Nanobody variants against a DUF1878 domain-containing protein

The target is a DUF1878 domain-containing protein from Bacillales. Its site spans helices and loops, mixing hydrophobic side chains with charged groups and exposed backbone.

Target sequence: MDLIKEVTLLRYQFRLMQSMIQSDEFPFYRFVIDYEFEEEQVNALRKILIAFHDRLTREEVSIFAQNDHLFSKFKLPLDMLYSPQKPNLDEFKLYITKIFYQEFELKYLLLSLKKQCIFVNVCDYLLEQLQISNKV

Starting nanobody: QWQLVESGGGLVQAGGSLRLSCTASGFTFSELDVGWYRQTAGNEREWVAFIFSDGIILYADSVKGRFTISRDNAKNTVYLQMNSLKPEDTAVYYCATWDYPGDGQKTYWGQGTPVTVSS

Folding the sequences together gives this model.
Amino acid sequence: MDLIKEVTLLRYQFRLMQSMIQSDEFPFYRFVIDYEFEEEQVNALRKILIAFHDRLTREEVSIFAQNDHLFSKFKLPLDMLYSPQKPNLDEFKLYITKIFYQEFELKYLLLSLKKQCIFVNVCDYLLEQLQISNKV
Amino acid sequence: QWQLVESGGGLVQAGGSLRLSCTASGFTFSELDVGWYRQTAGNEREWVAFIFSDGIILYADSVKGRFTISRDNAKNTVYLQMNSLKPEDTAVYYCATWDYPGDGQKTYWGQGTPVTVSS
């Protein structure tokens, strides 16, 4: 088995698949690919967005944290995440910092999610706060 | 074993100030993330302010600009300076820390210190 040969073939096959896809339909997946997000990072992000959606729509109830390795891996504070309080942008930025070592602008992550119809109400809420964060 | 002890609660008139303290003993304090929570009758605990070991600070929107969290690692103590207090700040205030044993998160709570803000 030649790992270099196998990786080289996979990279070529991936580039072919990219050219067959209209990237304007999947802007979040394109963001994930461009910034090289790992699967566990994307899964943790989805869990954050679900919790924010539930808190914004006033869906209770505390689902007590199960043994989810993603929360312990990224050191996410579960008592804050699953609080009934409305989430805010600073809380989201904290989670992004704990999940991702990649450098990207939060605005474009949120826009990519929104354009792909992933938790649009959460994205709109956070994008509005990004504009408000310029107030002192 | 970890122990958290809150102090500094009491009765104060609206517009006044209080300073809460949370002293930890046991584990290495400089590595702890510490949060302040509060609980009013009939409600779940809500987080108020967090200070992380790397220096990140978060505030709940209801207290931004009025409350200040700080830590003194030499004294193993986290402080919550509460200014411009309002009757709606009346609650039992808890400090908390947590760790991540292999099977999830475990939260350690203090006993709570009651704060009453009279109008």

All structures and binding effects here are computed, and none is measured.

At the start, binder Phe50, Phe52, Ile56 and Leu58 in CDR2 cover target Met80 and Leu94. CDR3 follows the target from Lys75 to Asp79, while the framework reaches target Pro84, Gln85, Asn88 and Asp90. Each mutant is compared with the reference, the best design so far, and its substitutions are kept only if it becomes the new reference.

The first mutant combines I56S and T107V. Binder Ile56 rests on target Leu94, and Thr107 hydrogen-bonds to target Asp79. Predicted binding rises, and this becomes the reference. Both new residues only graze those partners, while binder Leu58 gains target Glu91. The contacts do not readily explain the improvement.

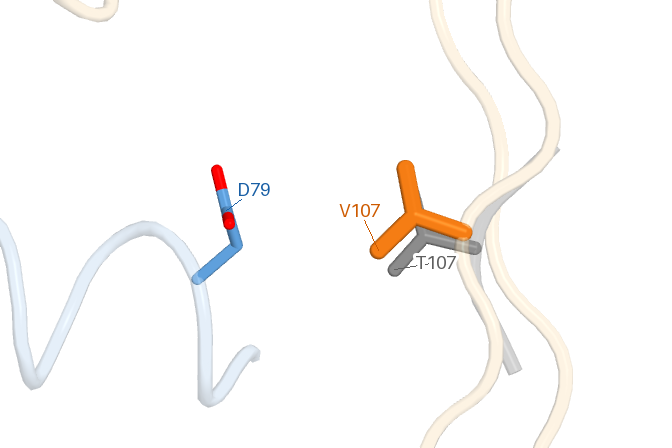
T107V beside target Asp79, with the old side chain gray, the new one orange and the target blue. Each close-up shows one of several predicted models, with close polar atoms joined by dashes; the text goes by what most predictions agree on, which may be fewer bonds.

F50A and F52Y alter two CDR2 rings, the first lying on target Met80 and the second on target Pro77, Leu94 and Lys98. Computed affinity is about level with the reference. Ala50 still meets Met80 and Tyr52 keeps Leu94 and Lys98, though binder Leu58 loses some packing. The ring at 50 seems dispensable in this pairing.

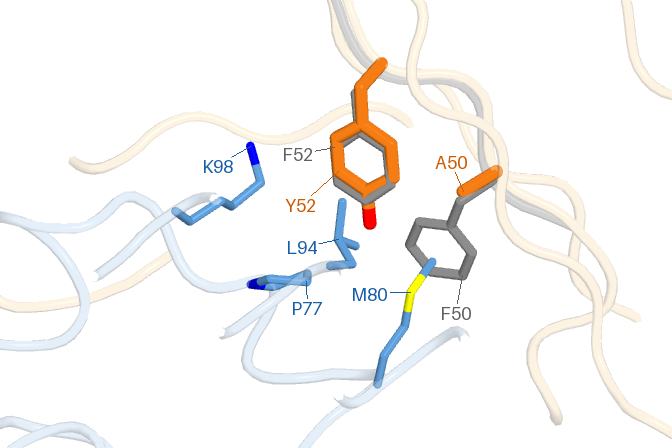
F50A and F52Y with target Pro77, Met80, Leu94 and Lys98.

F52Y returns with L58D, which replaces a leucine touching target Met80, Asp90, Glu91 and Leu94. The prediction is a large loss of affinity, with no reliable pose. Since Tyr52 is tolerated above, the likelier cause is a carboxylate placed beside two target acids.

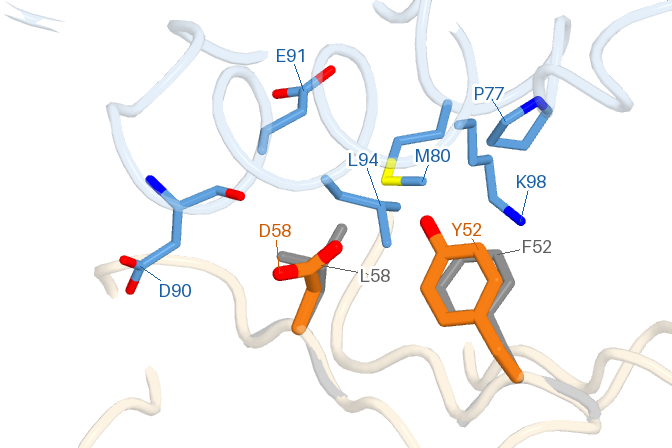
F52Y and L58D laid onto the reference pose, with target Met80, Asp90, Glu91 and Leu94.

Y59F changes a CDR2 residue that brushes target Asn88, and D103I a CDR3 residue that touches target Asn67 and His69 and bonds backbone to backbone with Asp68. Affinity is expected to decrease. Ile103 lies against all three, but the backbone bond is gone, as is a bond from binder Trp47 to target Gln85. Nonpolar contact may be a poor replacement for them.

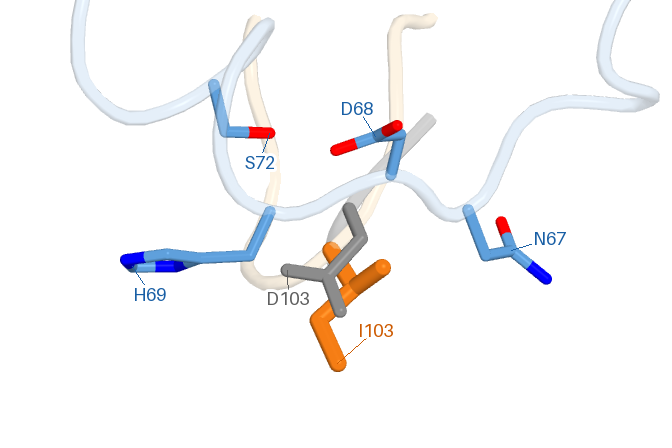
D103I with target Asn67, Asp68, His69 and Ser72.

In CDR3, W98Y replaces a tryptophan on target Pro77, and V107R a valine just reaching target Asp79. Modelled binding deteriorates, and no dependable pose emerges. Arginine might be too long here despite its complementary charge, but the two effects cannot be separated.

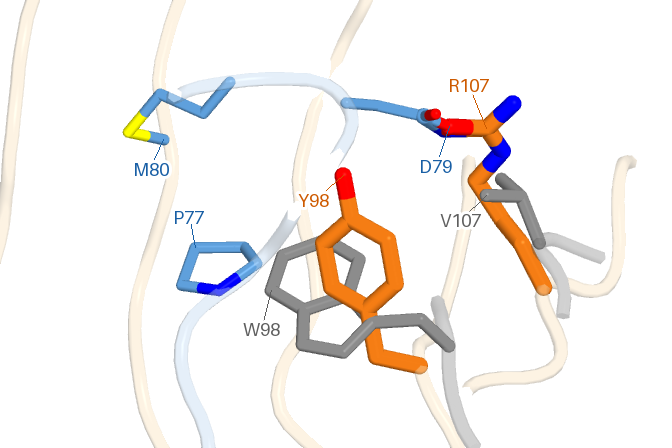
W98Y and V107R with target Pro77, Asp79 and Met80.

S56I enlarges the serine near target Leu94, while D103K reverses the charge beside target Asn67, Asp68 and His69. Predicted binding drops sharply. The binder cannot be placed with confidence, so no contacts show which substitution matters more.

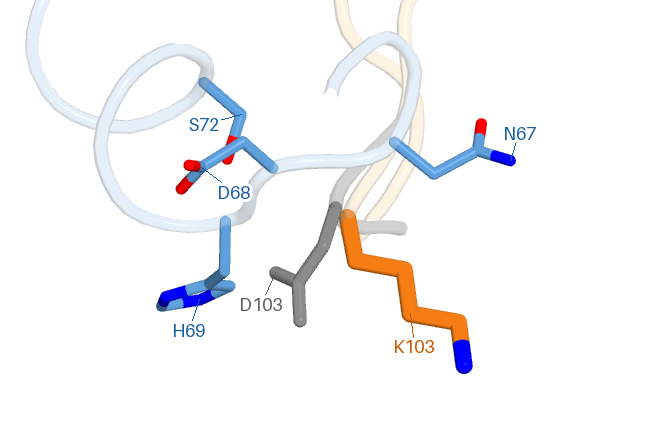
D103K with target Asn67, Asp68, His69 and Ser72.

L58S shortens the leucine spanning target Met80, Asp90, Glu91 and Leu94, and W98Y changes the ring on target Pro77. In silico, affinity declines. Tyr98 holds Pro77, but Ser58 hardly reaches its partners. Lost leucine packing probably outweighs gains elsewhere, including a salt bridge from binder Asp33 to target Lys98.

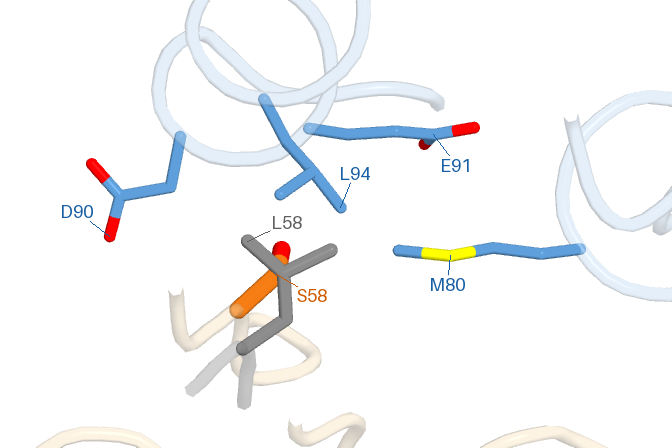
L58S with target Met80, Asp90, Glu91 and Leu94.

F50T and F52N put small polar residues in place of the rings covering target Pro77, Met80, Leu94 and Lys98. The computed result is a large loss of affinity, without a trustworthy pose. This mostly nonpolar patch presumably needs more cover than they provide.

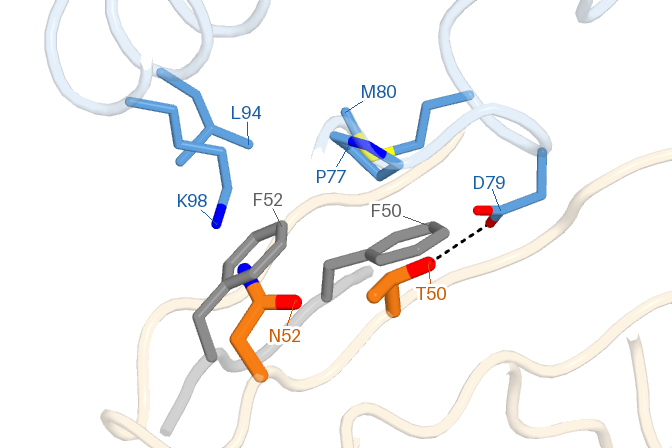
F50T and F52N with target Pro77, Met80, Leu94 and Lys98.

L58R replaces the leucine between target Met80 and the acids Asp90 and Glu91, and Q105W a CDR3 glutamine bonded to the backbone of target Leu78. Affinity is expected to fall steeply. The pose is uncertain, but either bulky residue could crowd the site, and the added positive charge does not appear to compensate.

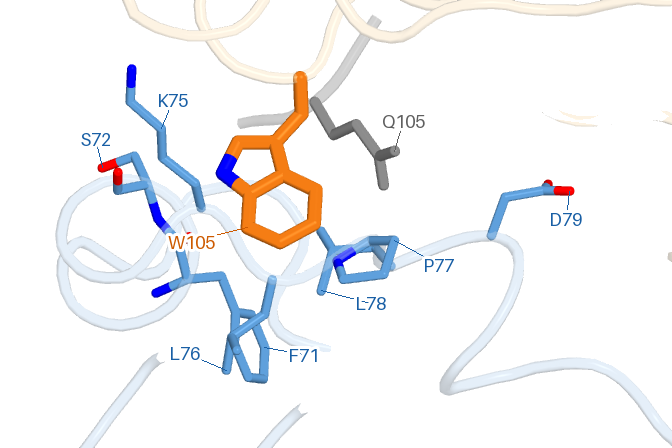
Q105W laid onto the reference pose, with target Leu76, Pro77, Leu78 and Asp79.

W98Y is next paired with V107S, changing the tryptophan on target Pro77 and the valine grazing target Asp79. Modelled binding improves, and this becomes the reference. Tyr98 contacts both Pro77 and Asp79, Ser107 hydrogen-bonds to Asp79, and binder Phe50 gains Pro77. A small hydroxyl group plausibly suits the carboxylate better than valine does. With Tyr98 present, serine also outranks the earlier arginine at 107.

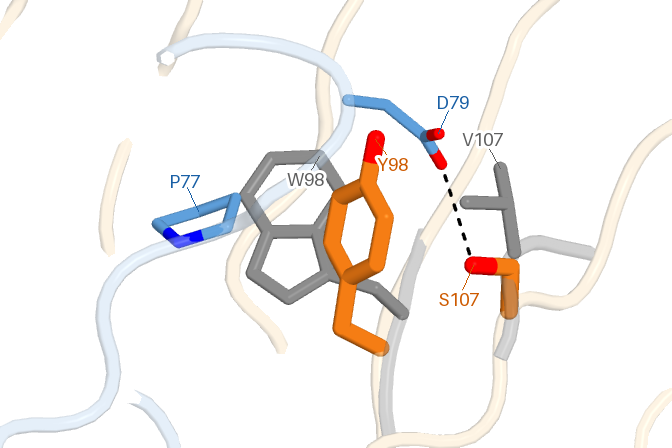
W98Y and V107S with target Pro77 and Asp79.

Y100R and G102D alter CDR3 where the tyrosine leans on target Lys75 and the glycine backbone bonds to target Ser72. Predicted binding drops greatly. Arg100 only skims Ser72, and Asp102 target His69. Repulsion between arginine and Lys75, or a reshaped loop, may be responsible.

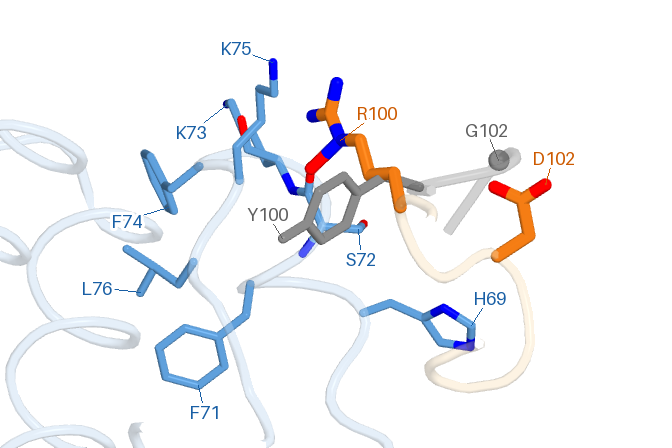
Y100R and G102D with target His69, Ser72 and Lys75.

F50A and F52L remove two rings that now share target Pro77 and Met80, with Phe52 also on target Leu94 and Lys98. Computed affinity falls far below the reference. Ala50 scarcely meets Met80, and Leu52 retains only Leu94. The contrast with F50A plus F52Y suggests that position 52 needs an aromatic ring, although the reference has since changed.

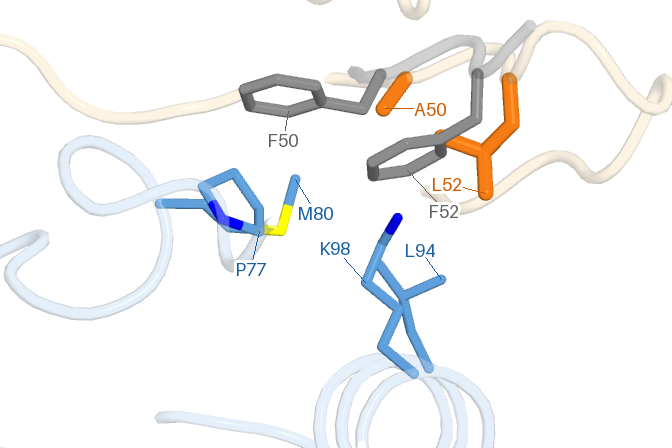
F50A and F52L with target Pro77, Met80, Leu94 and Lys98.

T28I changes a CDR1 residue with no lasting target contact, and S56I the serine at the edge of target Leu94. The prediction is a loss of affinity. Ile56 settles against Leu94, but binder Leu58 loses target Glu91, reversing the shift in the first mutant. Bulk at 56 may keep Leu58 from seating well.

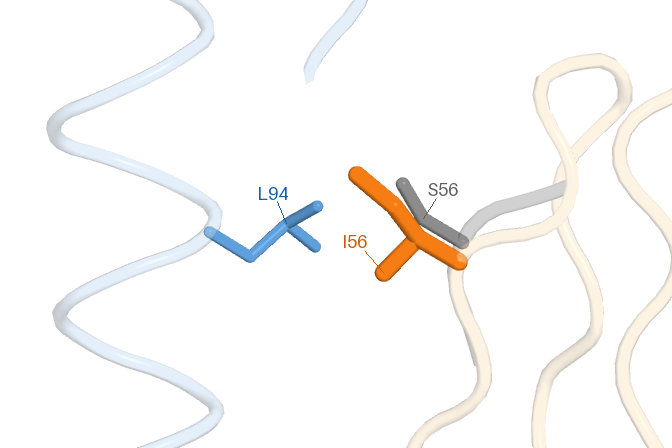
S56I with target Leu94.

F50T replaces the ring on target Pro77 and Met80, together with S56I beside target Leu94. Affinity is expected to decrease greatly, and no convincing pose is found. Weaker hydrophobic cover may add to the apparent cost of Ile56.

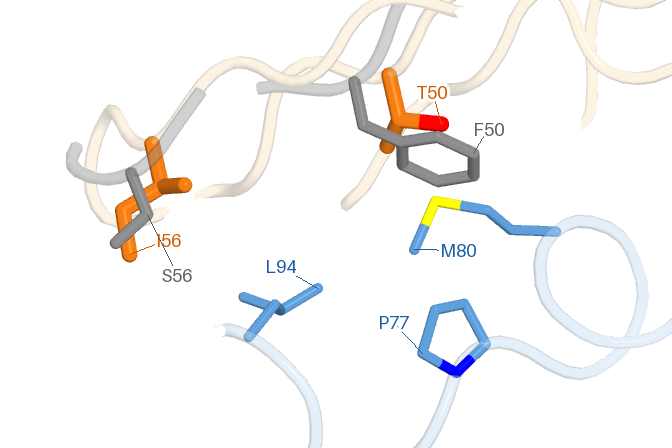
F50T and S56I with target Pro77, Met80 and Leu94.

Y100M removes the ring on target Lys75, and Q105W the amide bonded to the backbone of target Leu76 and Leu78. Modelled binding weakens. Met100 touches target Ser72 instead, and Trp105 lies on target Leu78 and Asp79 without either bond. Those missing bonds are a plausible cause, though neither substitution is tested alone.

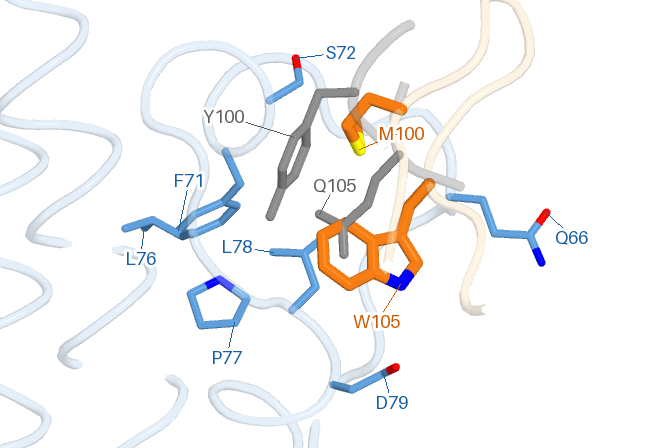
Y100M and Q105W with target Ser72, Leu76, Leu78 and Asp79.

F52V shrinks the side chain spanning target Pro77, Met80, Leu94 and Lys98, while G104T replaces a CDR3 glycine whose backbone bonds to target Ser72. Predicted binding drops. Val52 keeps only a faint contact with Leu94, and Thr104 trades the bond for contact with target Asn67. This again fits a preference for a ring at 52.

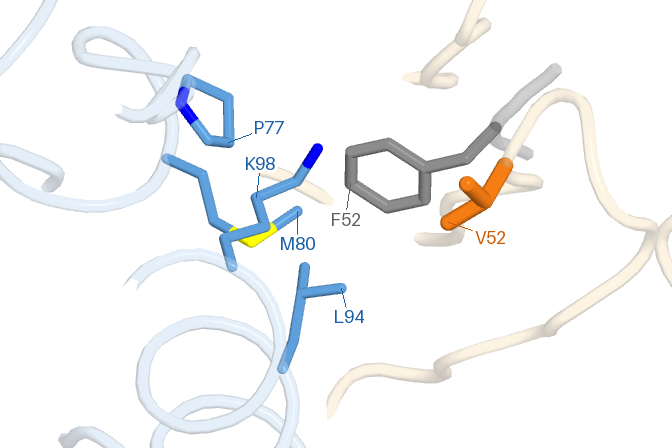
F52V with target Pro77, Met80, Leu94 and Lys98.

P101S and G102P move a proline one step along CDR3. Binder Pro101 has no persistent target contact, and the Gly102 backbone bonds to target Ser72. In silico, affinity improves, and this becomes the reference. The Ser101 backbone now bonds to Ser72 in place of binder residues 102 and 104, and Pro102 brushes target His69. The proline may favor a better-fitting loop shape, but contacts alone do not explain the gain.

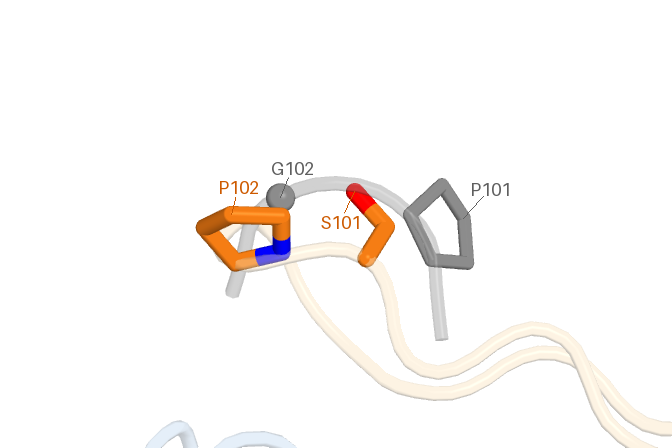
P101S and G102P, with no target residue near enough to draw.

This last mutant is the best overall, carrying I56S, W98Y, P101S, G102P and T107S relative to the start. Its predicted binding is far better than the starting design's, and its interface is modelled with moderate confidence.

Final nanobody: QWQLVESGGGLVQAGGSLRLSCTASGFTFSELDVGWYRQTAGNEREWVAFIFSDGSILYADSVKGRFTISRDNAKNTVYLQMNSLKPEDTAVYYCATYDYSPDGQKSYWGQGTPVTVSS

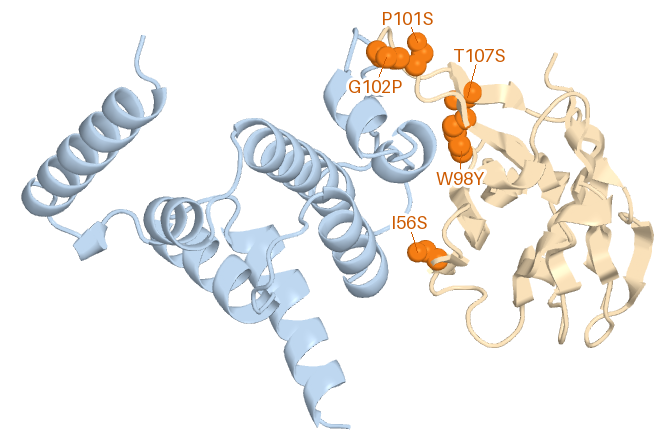
The final complex, with the target pale blue, the binder pale orange and side chains that differ from the start as orange spheres.

The predictions favor a binder that covers target Pro77, Met80 and Leu94 from CDR2, with an aromatic ring at 52, leucine at 58 and a small serine at 56. Binder Phe50 adds cover, and its removal is tolerated only alongside Tyr52. In CDR3 they favor Tyr98 with Ser107 at target Asp79, Tyr100 against target Lys75, Gln105 bonding to the target backbone, and a loop that offers its own backbone to target Ser72. Framework Tyr37, Trp47, Asp61 and Lys64 also make contacts but are untested. Because substitutions come in pairs, single-position preferences remain inferences. The predictions argue against removing both CDR2 rings, and against charged or small polar residues at 58, isoleucine at 56 or 103, tryptophan at 105, and positive charge at 100, 103 or 107.